# Side-chain replacements in a nanobody against a DUF507 family protein

The nanobody covers a helical stretch and the adjoining loop near the C-terminus of its target, a DUF507 family protein from Chloroflexota. This surface offers a tryptophan, small alanines and a leucine among charged side chains. All structures and changes in binding described here are computed, not measured.

Target sequence: MPFYTVNLDPILEELDIPMIKSARIEVDRYIQEILGTIDADSETVWPLLHEKLQDPVWAEDFKKQLKAKWDARDWRKGLLS

Starting nanobody: QVQLQESGGGLVEAGGSLRLSCLGSGLSKSLKMAGWFRQAPGKEREFVASIVGSAGVTNYADSVKGRFTISRDNAKNTVYLQMSSLKPEDTAVYYCAGRLPGNRDVWGQGTQVTVSS

In silico complex, binder last:
């Protein structure tokens, strides 16, 4: 459980991303792609993300990236219709 | 009716390059989400790359990162896949996909890419 994603609940709500365990697992994967970390724990990811989010320009781009990755999640997982 | 048509497939030696094109027709608006998938014989169709939103956010399967580039030209209703450093493992039928309003996906018929060793 990527527990640090609780700190992002206002962003998840803004982006219309469900605040359930399965969604937080996906969100953590996308965040690590954005940051360039690999299989890092919450204690590694959150301080990096929190510092970058203090820059409003970076934060707005981050939200666009996260939403785009979320919207394509079924394709990325191979769940085809 | 929306249709996608792939082109640019063929036979290429390992280490070579190909550029696939996907032309959309029957679109009243540009697709907000498009992508490429591939299917090798005896395997399930797998994700290769996607391009999403007006900002053009891209995502790639790990097996193609650094070698393949997805792009698009909205004026031509065309999506591209630039493939470089091709390997025999890249041999597959490549399918273009687009997401229509209402979360409905449209697929092309596929184009064969064969990478010889």
């Amino acid at each position: 459980m990527p527990f640090y994603t609780v700190n992002l609940d206002p962003i998840l709500e803004e982006l219309d991303i469900p605040m359930i365990k399965s969604a937080r697992i996906e969100v953590d994967r996308y965040i690590q792609e954005i940051l360039g970390t690999i299989d890092a724990d919450s204690e590694t990811v959150w301080p990096l993300l929190h510092e970058k989010l203090q820059d409003p320009v970076w934060a707005e781009d981050f939200k666009k990236q996260l939403k785009a990755k979320w919207d394509a999640r079924d394709w990325r997982k191979g769940l085809l219709s | 009716q929306v249709q996608l048509q792939e082109s640019g497939g063929g036979l290429v030696e390992a280490g070579g390059s190909l550029r696939l094109s996907c032309l959309g027709s029957g679109l009243s608006k540009s697709l907000k989400m498009a992508g490429w998938f591939r299917q090798a014989p005896g395997k399930e169709r797998e994700f290769v790359a996607s391009i999403v939103g007006s900002a053009g956010v891209t995502n790639y399967a790990d097996s193609v990162k650094g070698r393949f580039t997805i792009s698009r030209d909205n004026a031509k209703n065309t999506v591209y896949l630039q493939m470089s450093s091709l390997k025999p493992e890249d041999t597959a039928v490549y399918y273009c996909a687009g997401r229509l309003p209402g979360n409905r996906d449209v697929w092309g018929q596929g184009t064969q890419v064969t990478v010889s060793s």

Numbering is sequential along each chain, not by an antibody scheme, and residues belong to the binder unless labelled as the target's. In the starting model, M33, F37, F47, A97, R99 and D105 surround target W75. CDR2 lies against the helix around target A68, while framework residues F37, R45 and W107 meet target L80. Each variant is built on and compared with the parent sequence, the best design so far.

## S50L and D105M

S50 in CDR2 grazes target A72 and W75. D105 in CDR3 hydrogen-bonds to target W75 but lies near the like-charged target D74. If tested, this variant should come out far behind the parent sequence. It has no reliable placement, and losing the hydrogen bond may outweigh any relief of repulsion.

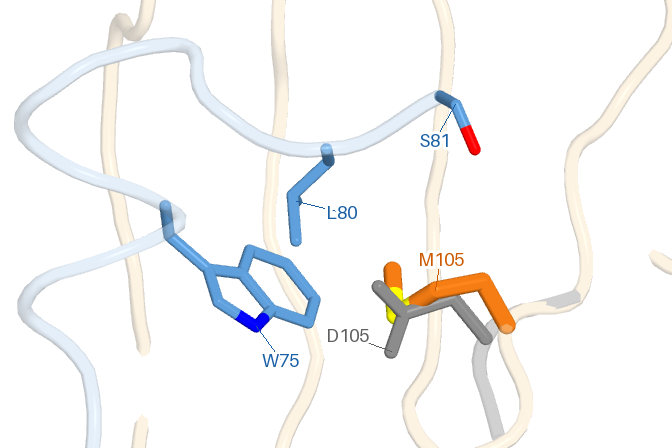
D105M near target W75, L80 and S81, with the old side chain gray, the new one orange and target residues blue. Here and below, any dashes link polar atoms that lie close in one sampled model; the text counts only contacts that most of the models share.

## N59Y and R99L

N59 in CDR2 hydrogen-bonds to target K69, and R99 in CDR3 forms a salt bridge with target D74. Should both replacements be adopted, the target is expected to be held far more weakly. The new contacts are uncertain, but leucine cannot supply that salt bridge.

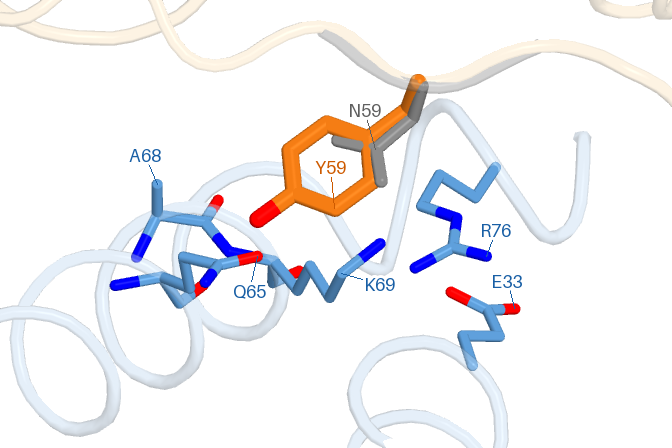
N59Y overlaid on the parent pose, near target Q65, K69 and R76.

## M33Y and S50F

M33 in CDR1 rests against target A72 and W75, which S50 only brushes. With these replacements, predicted affinity falls sharply. No dependable arrangement emerges, perhaps because two new rings crowd the same patch.

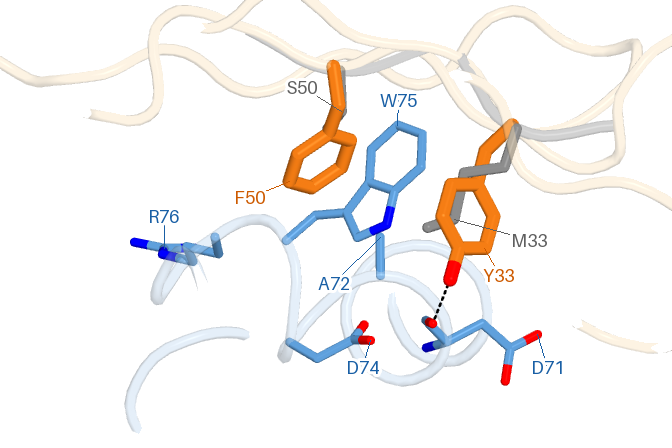
M33Y and S50F beside target D71, A72 and W75.

## G35F and R99L

G35 in CDR1 skims target W75, while R99 lies against that ring and pairs with target D74. In a test, this variant should trail the parent sequence badly. Its position is unresolved; phenylalanine may not fit in glycine's space, and the charge pair is again removed.

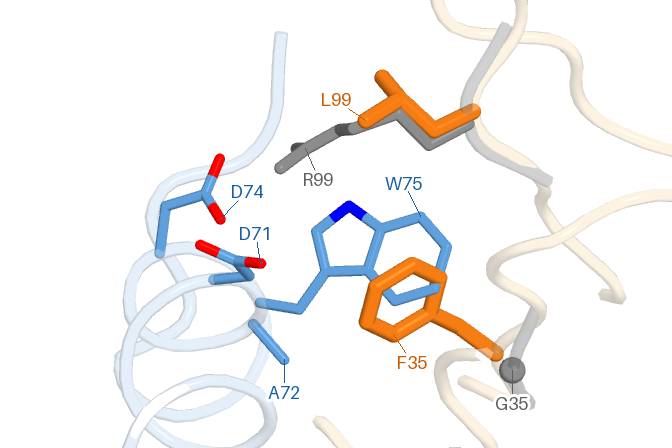
R99L and G35F overlaid on the parent pose, near target D74 and W75.

## V57L, N59K, A97V and D105Y

In CDR2, V57 touches target Q65 and A68, and N59 bonds to target K69. In CDR3, A97 and D105 meet target W75. Should these changes be adopted, the predicted hold will be much weaker. The model is unsettled, plausibly because lysine repels target K69 or added bulk crowds the tryptophan.

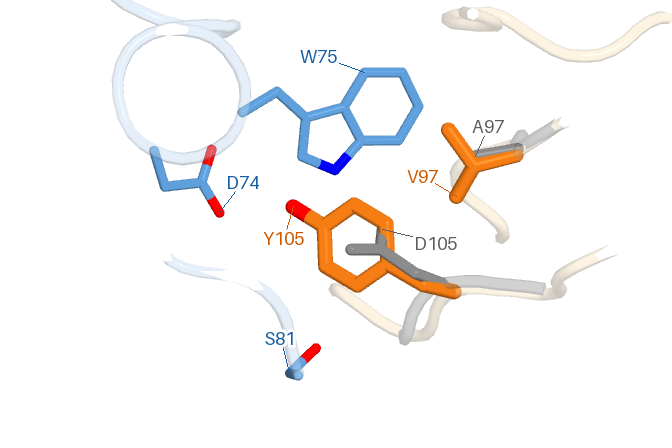
D105Y and A97V overlaid on the parent pose, near target D74, W75 and S81.

## M33Y and T58A

M33 contacts target A72 and W75, whereas T58 in CDR2 has no lasting partner. As a result of this pair, computed affinity decreases. No trustworthy geometry explains the loss. It is smaller than with M33Y and S50F, suggesting that S50F is the more costly companion.

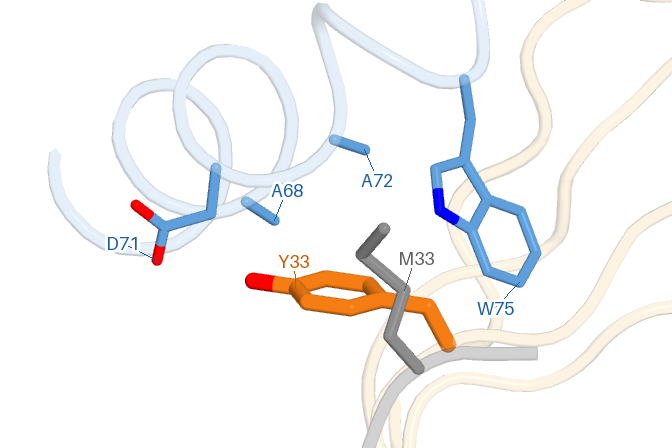
M33Y beside target A68, D71, A72 and W75.

## A34L, S50Y, V52I and V57T

A34 in CDR1 and S50 lightly touch target W75, while V52 and V57 in CDR2 cover target A68. If tested, this variant should fall behind the parent sequence. Its placement is uncertain, though larger side chains could hold the nanobody off the helix.

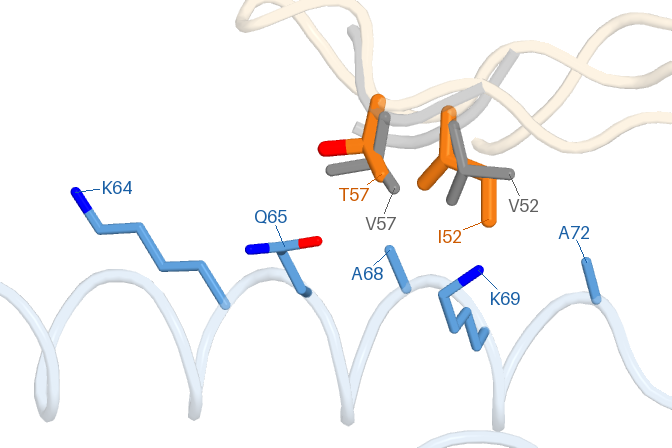
V52I and V57T overlaid on the parent pose, near target Q65, A68 and K69.

## M33F and G53I

M33 sits on target A72 and W75, and G53 in CDR2 makes no persistent contact. Should this pair be adopted, the target is predicted to be held more tightly. The variant becomes the parent sequence.

F33 keeps methionine's partners and adds target D71, while I53 stays unengaged. F37 gains target R76 and L79, and V57 gains target K69. However, F37 and F47 lose target W75, and N59 loses its hydrogen bond. A rigid, nonpolar ring may suit the surface over target A72, although its effect is not separated from that of G53I.

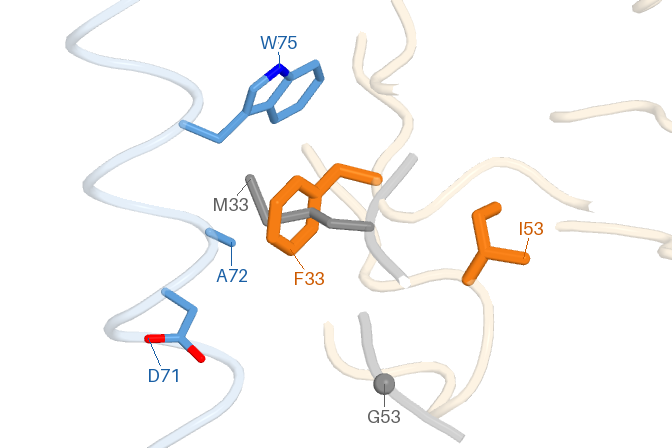
M33F and G53I with target D71, A72 and W75.

## N59S, G98L, R99N and D105I

N59 now leans on target K69. In CDR3, G98 grazes target W75, R99 lies against it and D105 hydrogen-bonds to it. With these replacements, modelled affinity drops steeply. The binding mode is unclear, possibly because so much of the tryptophan's surroundings changes at once.

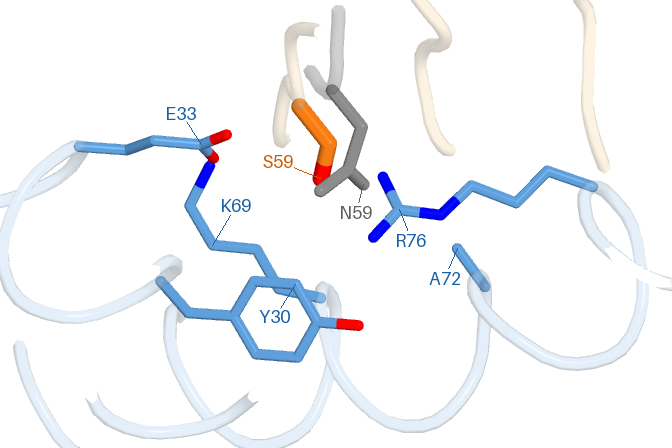
N59S near target K69, A72 and R76.

## V52I and D105M

V52 touches target A68, while D105 bonds to target W75 and contacts target L79. If tested, this pair should finish far behind the parent sequence. No firm placement results. Both replacements have appeared in other losses, and methionine is probably a poor substitute for aspartate as a hydrogen-bond acceptor.

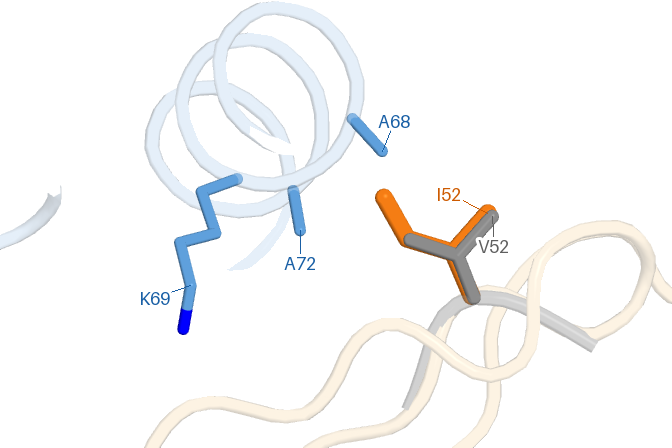
V52I overlaid on the parent pose, near target A68, K69 and A72.

## F33I and D105L

F33 spans target D71, A72 and W75, and D105 bonds to that tryptophan. Should both become aliphatic, a far weaker hold is expected. The contacts cannot be assigned, but hydrophobicity alone seems not to replace a flat ring and a polar partner.

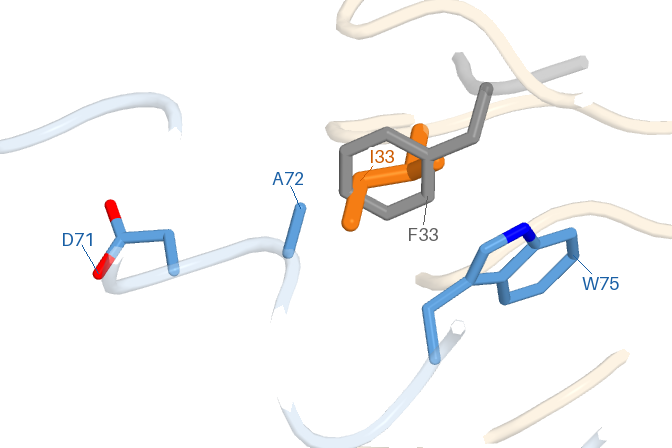
F33I beside target D71, A72 and W75.

## F33Y and R99W

F33 and R99 both press against target W75. As a result of these replacements, predicted affinity decreases greatly. The complex is poorly defined; burying a hydroxyl or exchanging a flexible cation for a bulky ring could be responsible.

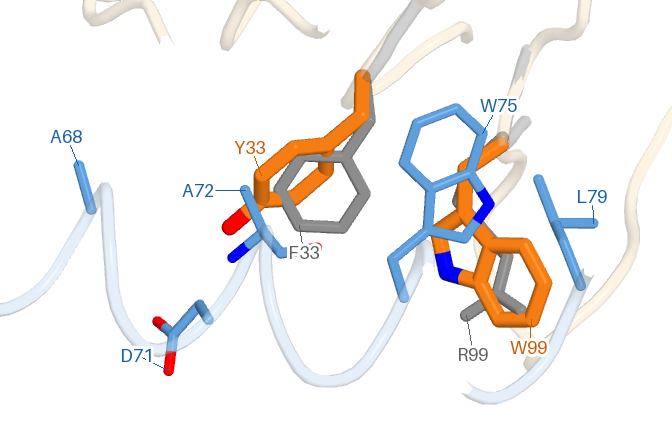
F33Y and R99W overlaid on the parent pose, near target D71, A72 and W75.

## F33L, V52W, G98Y and R99M

F33, R99 and, marginally, G98 touch target W75, while V52 meets target A68. In a test, this variant should lag far behind the parent sequence. It finds no convincing fit, perhaps because large rings replace small residues.

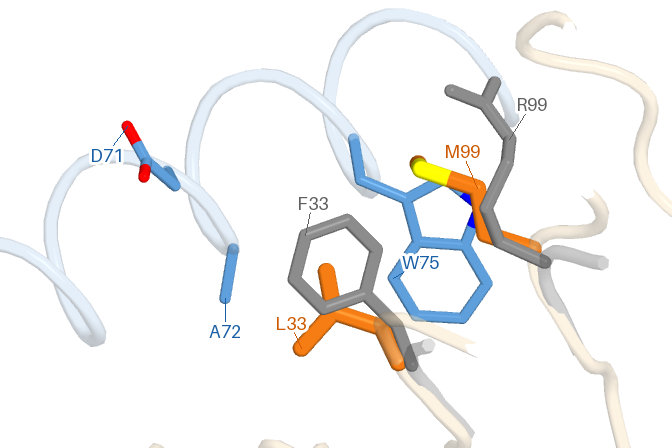
F33L and R99M overlaid on the parent pose, near target D71, A72 and W75.

## A34S and G98N

A34 and G98 make only glancing contact with target W75. Should these polar replacements be adopted, the predicted hold will weaken. Both new residues still just brush the ring. F37, F47 and S50 gain contact with it, F37 loses target R76 and L79, and binder K65 no longer sits near the like-charged target R29. These mixed changes do not explain the decline.

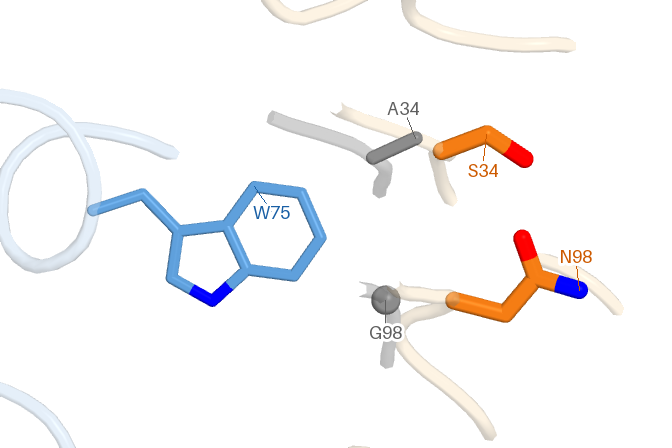
A34S and G98N beside target W75.

## F33P, V52F, N59F and A97S

F33 and A97 contact target W75, V52 meets target A68, and N59 meets target K69. With this set, computed affinity falls heavily. No reliable structure is available, but proline may distort CDR1 while the phenylalanines overfill the CDR2 face.

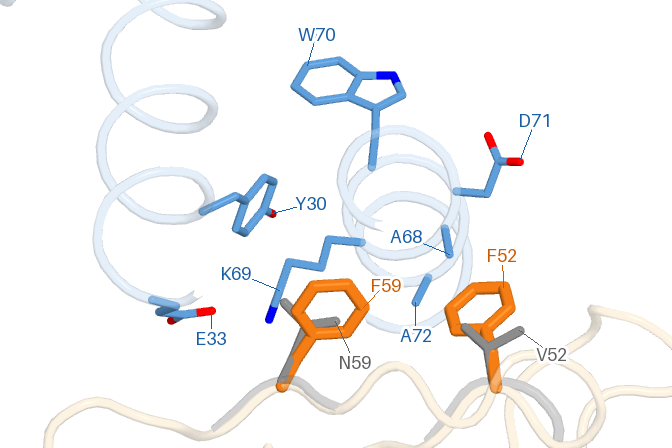
N59F and V52F overlaid on the parent pose, near target A68, K69 and A72.

## A97L and D105E

A97 sits against target W75, and D105 hydrogen-bonds to it. If tested, this variant should come out far below the parent sequence. Its geometry is uncertain. Glutamate preserves the charge, so extra length at either position is a likely cause.

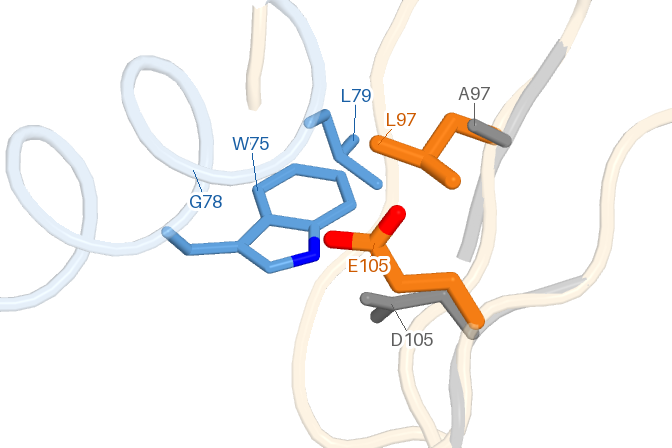
D105E and A97L overlaid on the parent pose, near target W75, G78 and L79.

## G35S and G98L

Both glycines lie just within reach of target W75. Should they be replaced this way, the target is expected to be held much more loosely. The nanobody has no settled position, and the glycines may provide necessary room or backbone freedom.

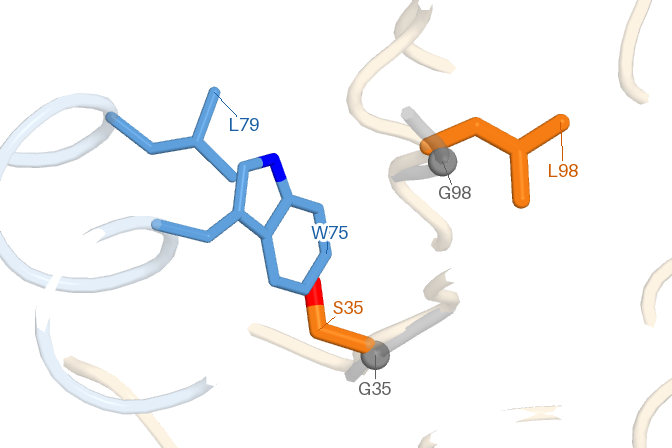
G35S and G98L overlaid on the parent pose, near target W75 and L79.

## S28I and A55D

Neither S28 in CDR1 nor A55 in CDR2 consistently touches the target. As a result of these replacements, predicted affinity increases, and both enter the parent sequence.

I28 remains unengaged, D55 just reaches target K64, and the nanobody shifts. F37 and F47 regain target W75, and N59 recovers its hydrogen bond to target K69. F37 gives up target R76 and L79, and V57 leaves target K69. Attraction between the new aspartate and target K64 may help, but the contact is faint and neither replacement is tried alone.

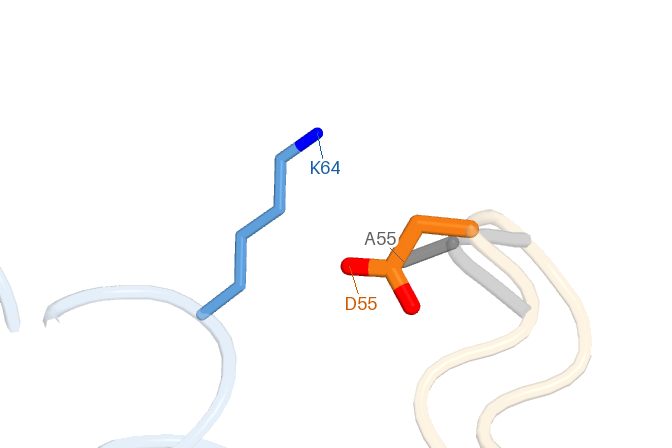
A55D near target K64, with the previous binder overlaid on the new pose.

## K29S, V57I, T58A and G102D

V57 lies against target K64, Q65 and A68. K29 in CDR1, T58 in CDR2 and G102 in CDR3 have no stable target partners. If tested, this variant should come out ahead of the parent sequence, and all four replacements are kept.

I57 retains valine's partners, and the other new residues stay off the interface. Isoleucine may fill the space more fully, or the more negative net charge may help, but the unchanged contacts do not settle the cause.

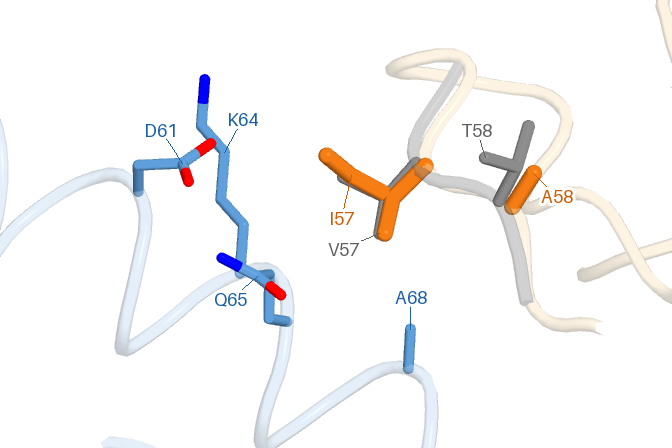
V57I and T58A with target D61, K64, Q65 and A68.

## The resulting design

The best design carries S28I, K29S, M33F, G53I, A55D, V57I, T58A and G102D. It is predicted to bind far better than the starting nanobody, and its interface is modelled with confidence.

Final sequence: QVQLQESGGGLVEAGGSLRLSCLGSGLISSLKFAGWFRQAPGKEREFVASIVISDGIANYADSVKGRFTISRDNAKNTVYLQMSSLKPEDTAVYYCAGRLPDNRDVWGQGTQVTVSS

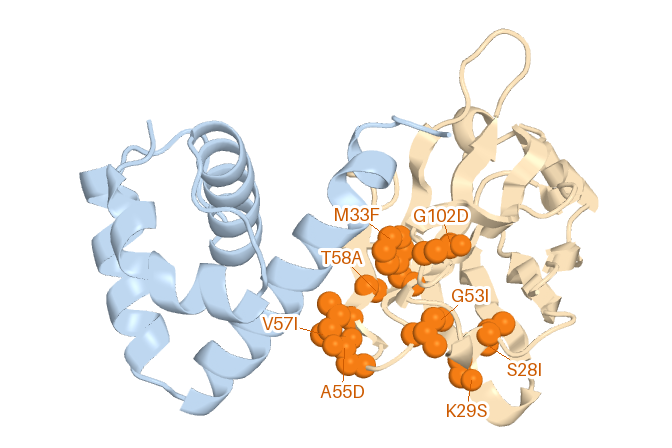
The final complex, with the target pale blue, the binder pale orange and side chains that differ from the start as orange spheres.

## What this target wants from a binder

The predictions favor a close enclosure of target W75: aromatic F33, F37 and F47, small S50 and A97, and glycines at 35 and 98. They also favor specific polar partners, with D105 hydrogen-bonding to target W75, R99 pairing with target D74, and N59 bonding to target K69. Moderate aliphatic side chains, V52 and I57, cover target A68, while F37, R45 and W107 cover target L80.

The predictions argue against adding bulk around the tryptophan or trading its polar neighbours for hydrophobic residues. Every variant that replaces G35, N59, A97, R99 or D105 loses heavily, though always alongside other changes, so individual blame remains an inference. The favored variants leave those residues intact and make modest hydrophobic changes at 33 or 57, or alter the loops at the edge of the interface.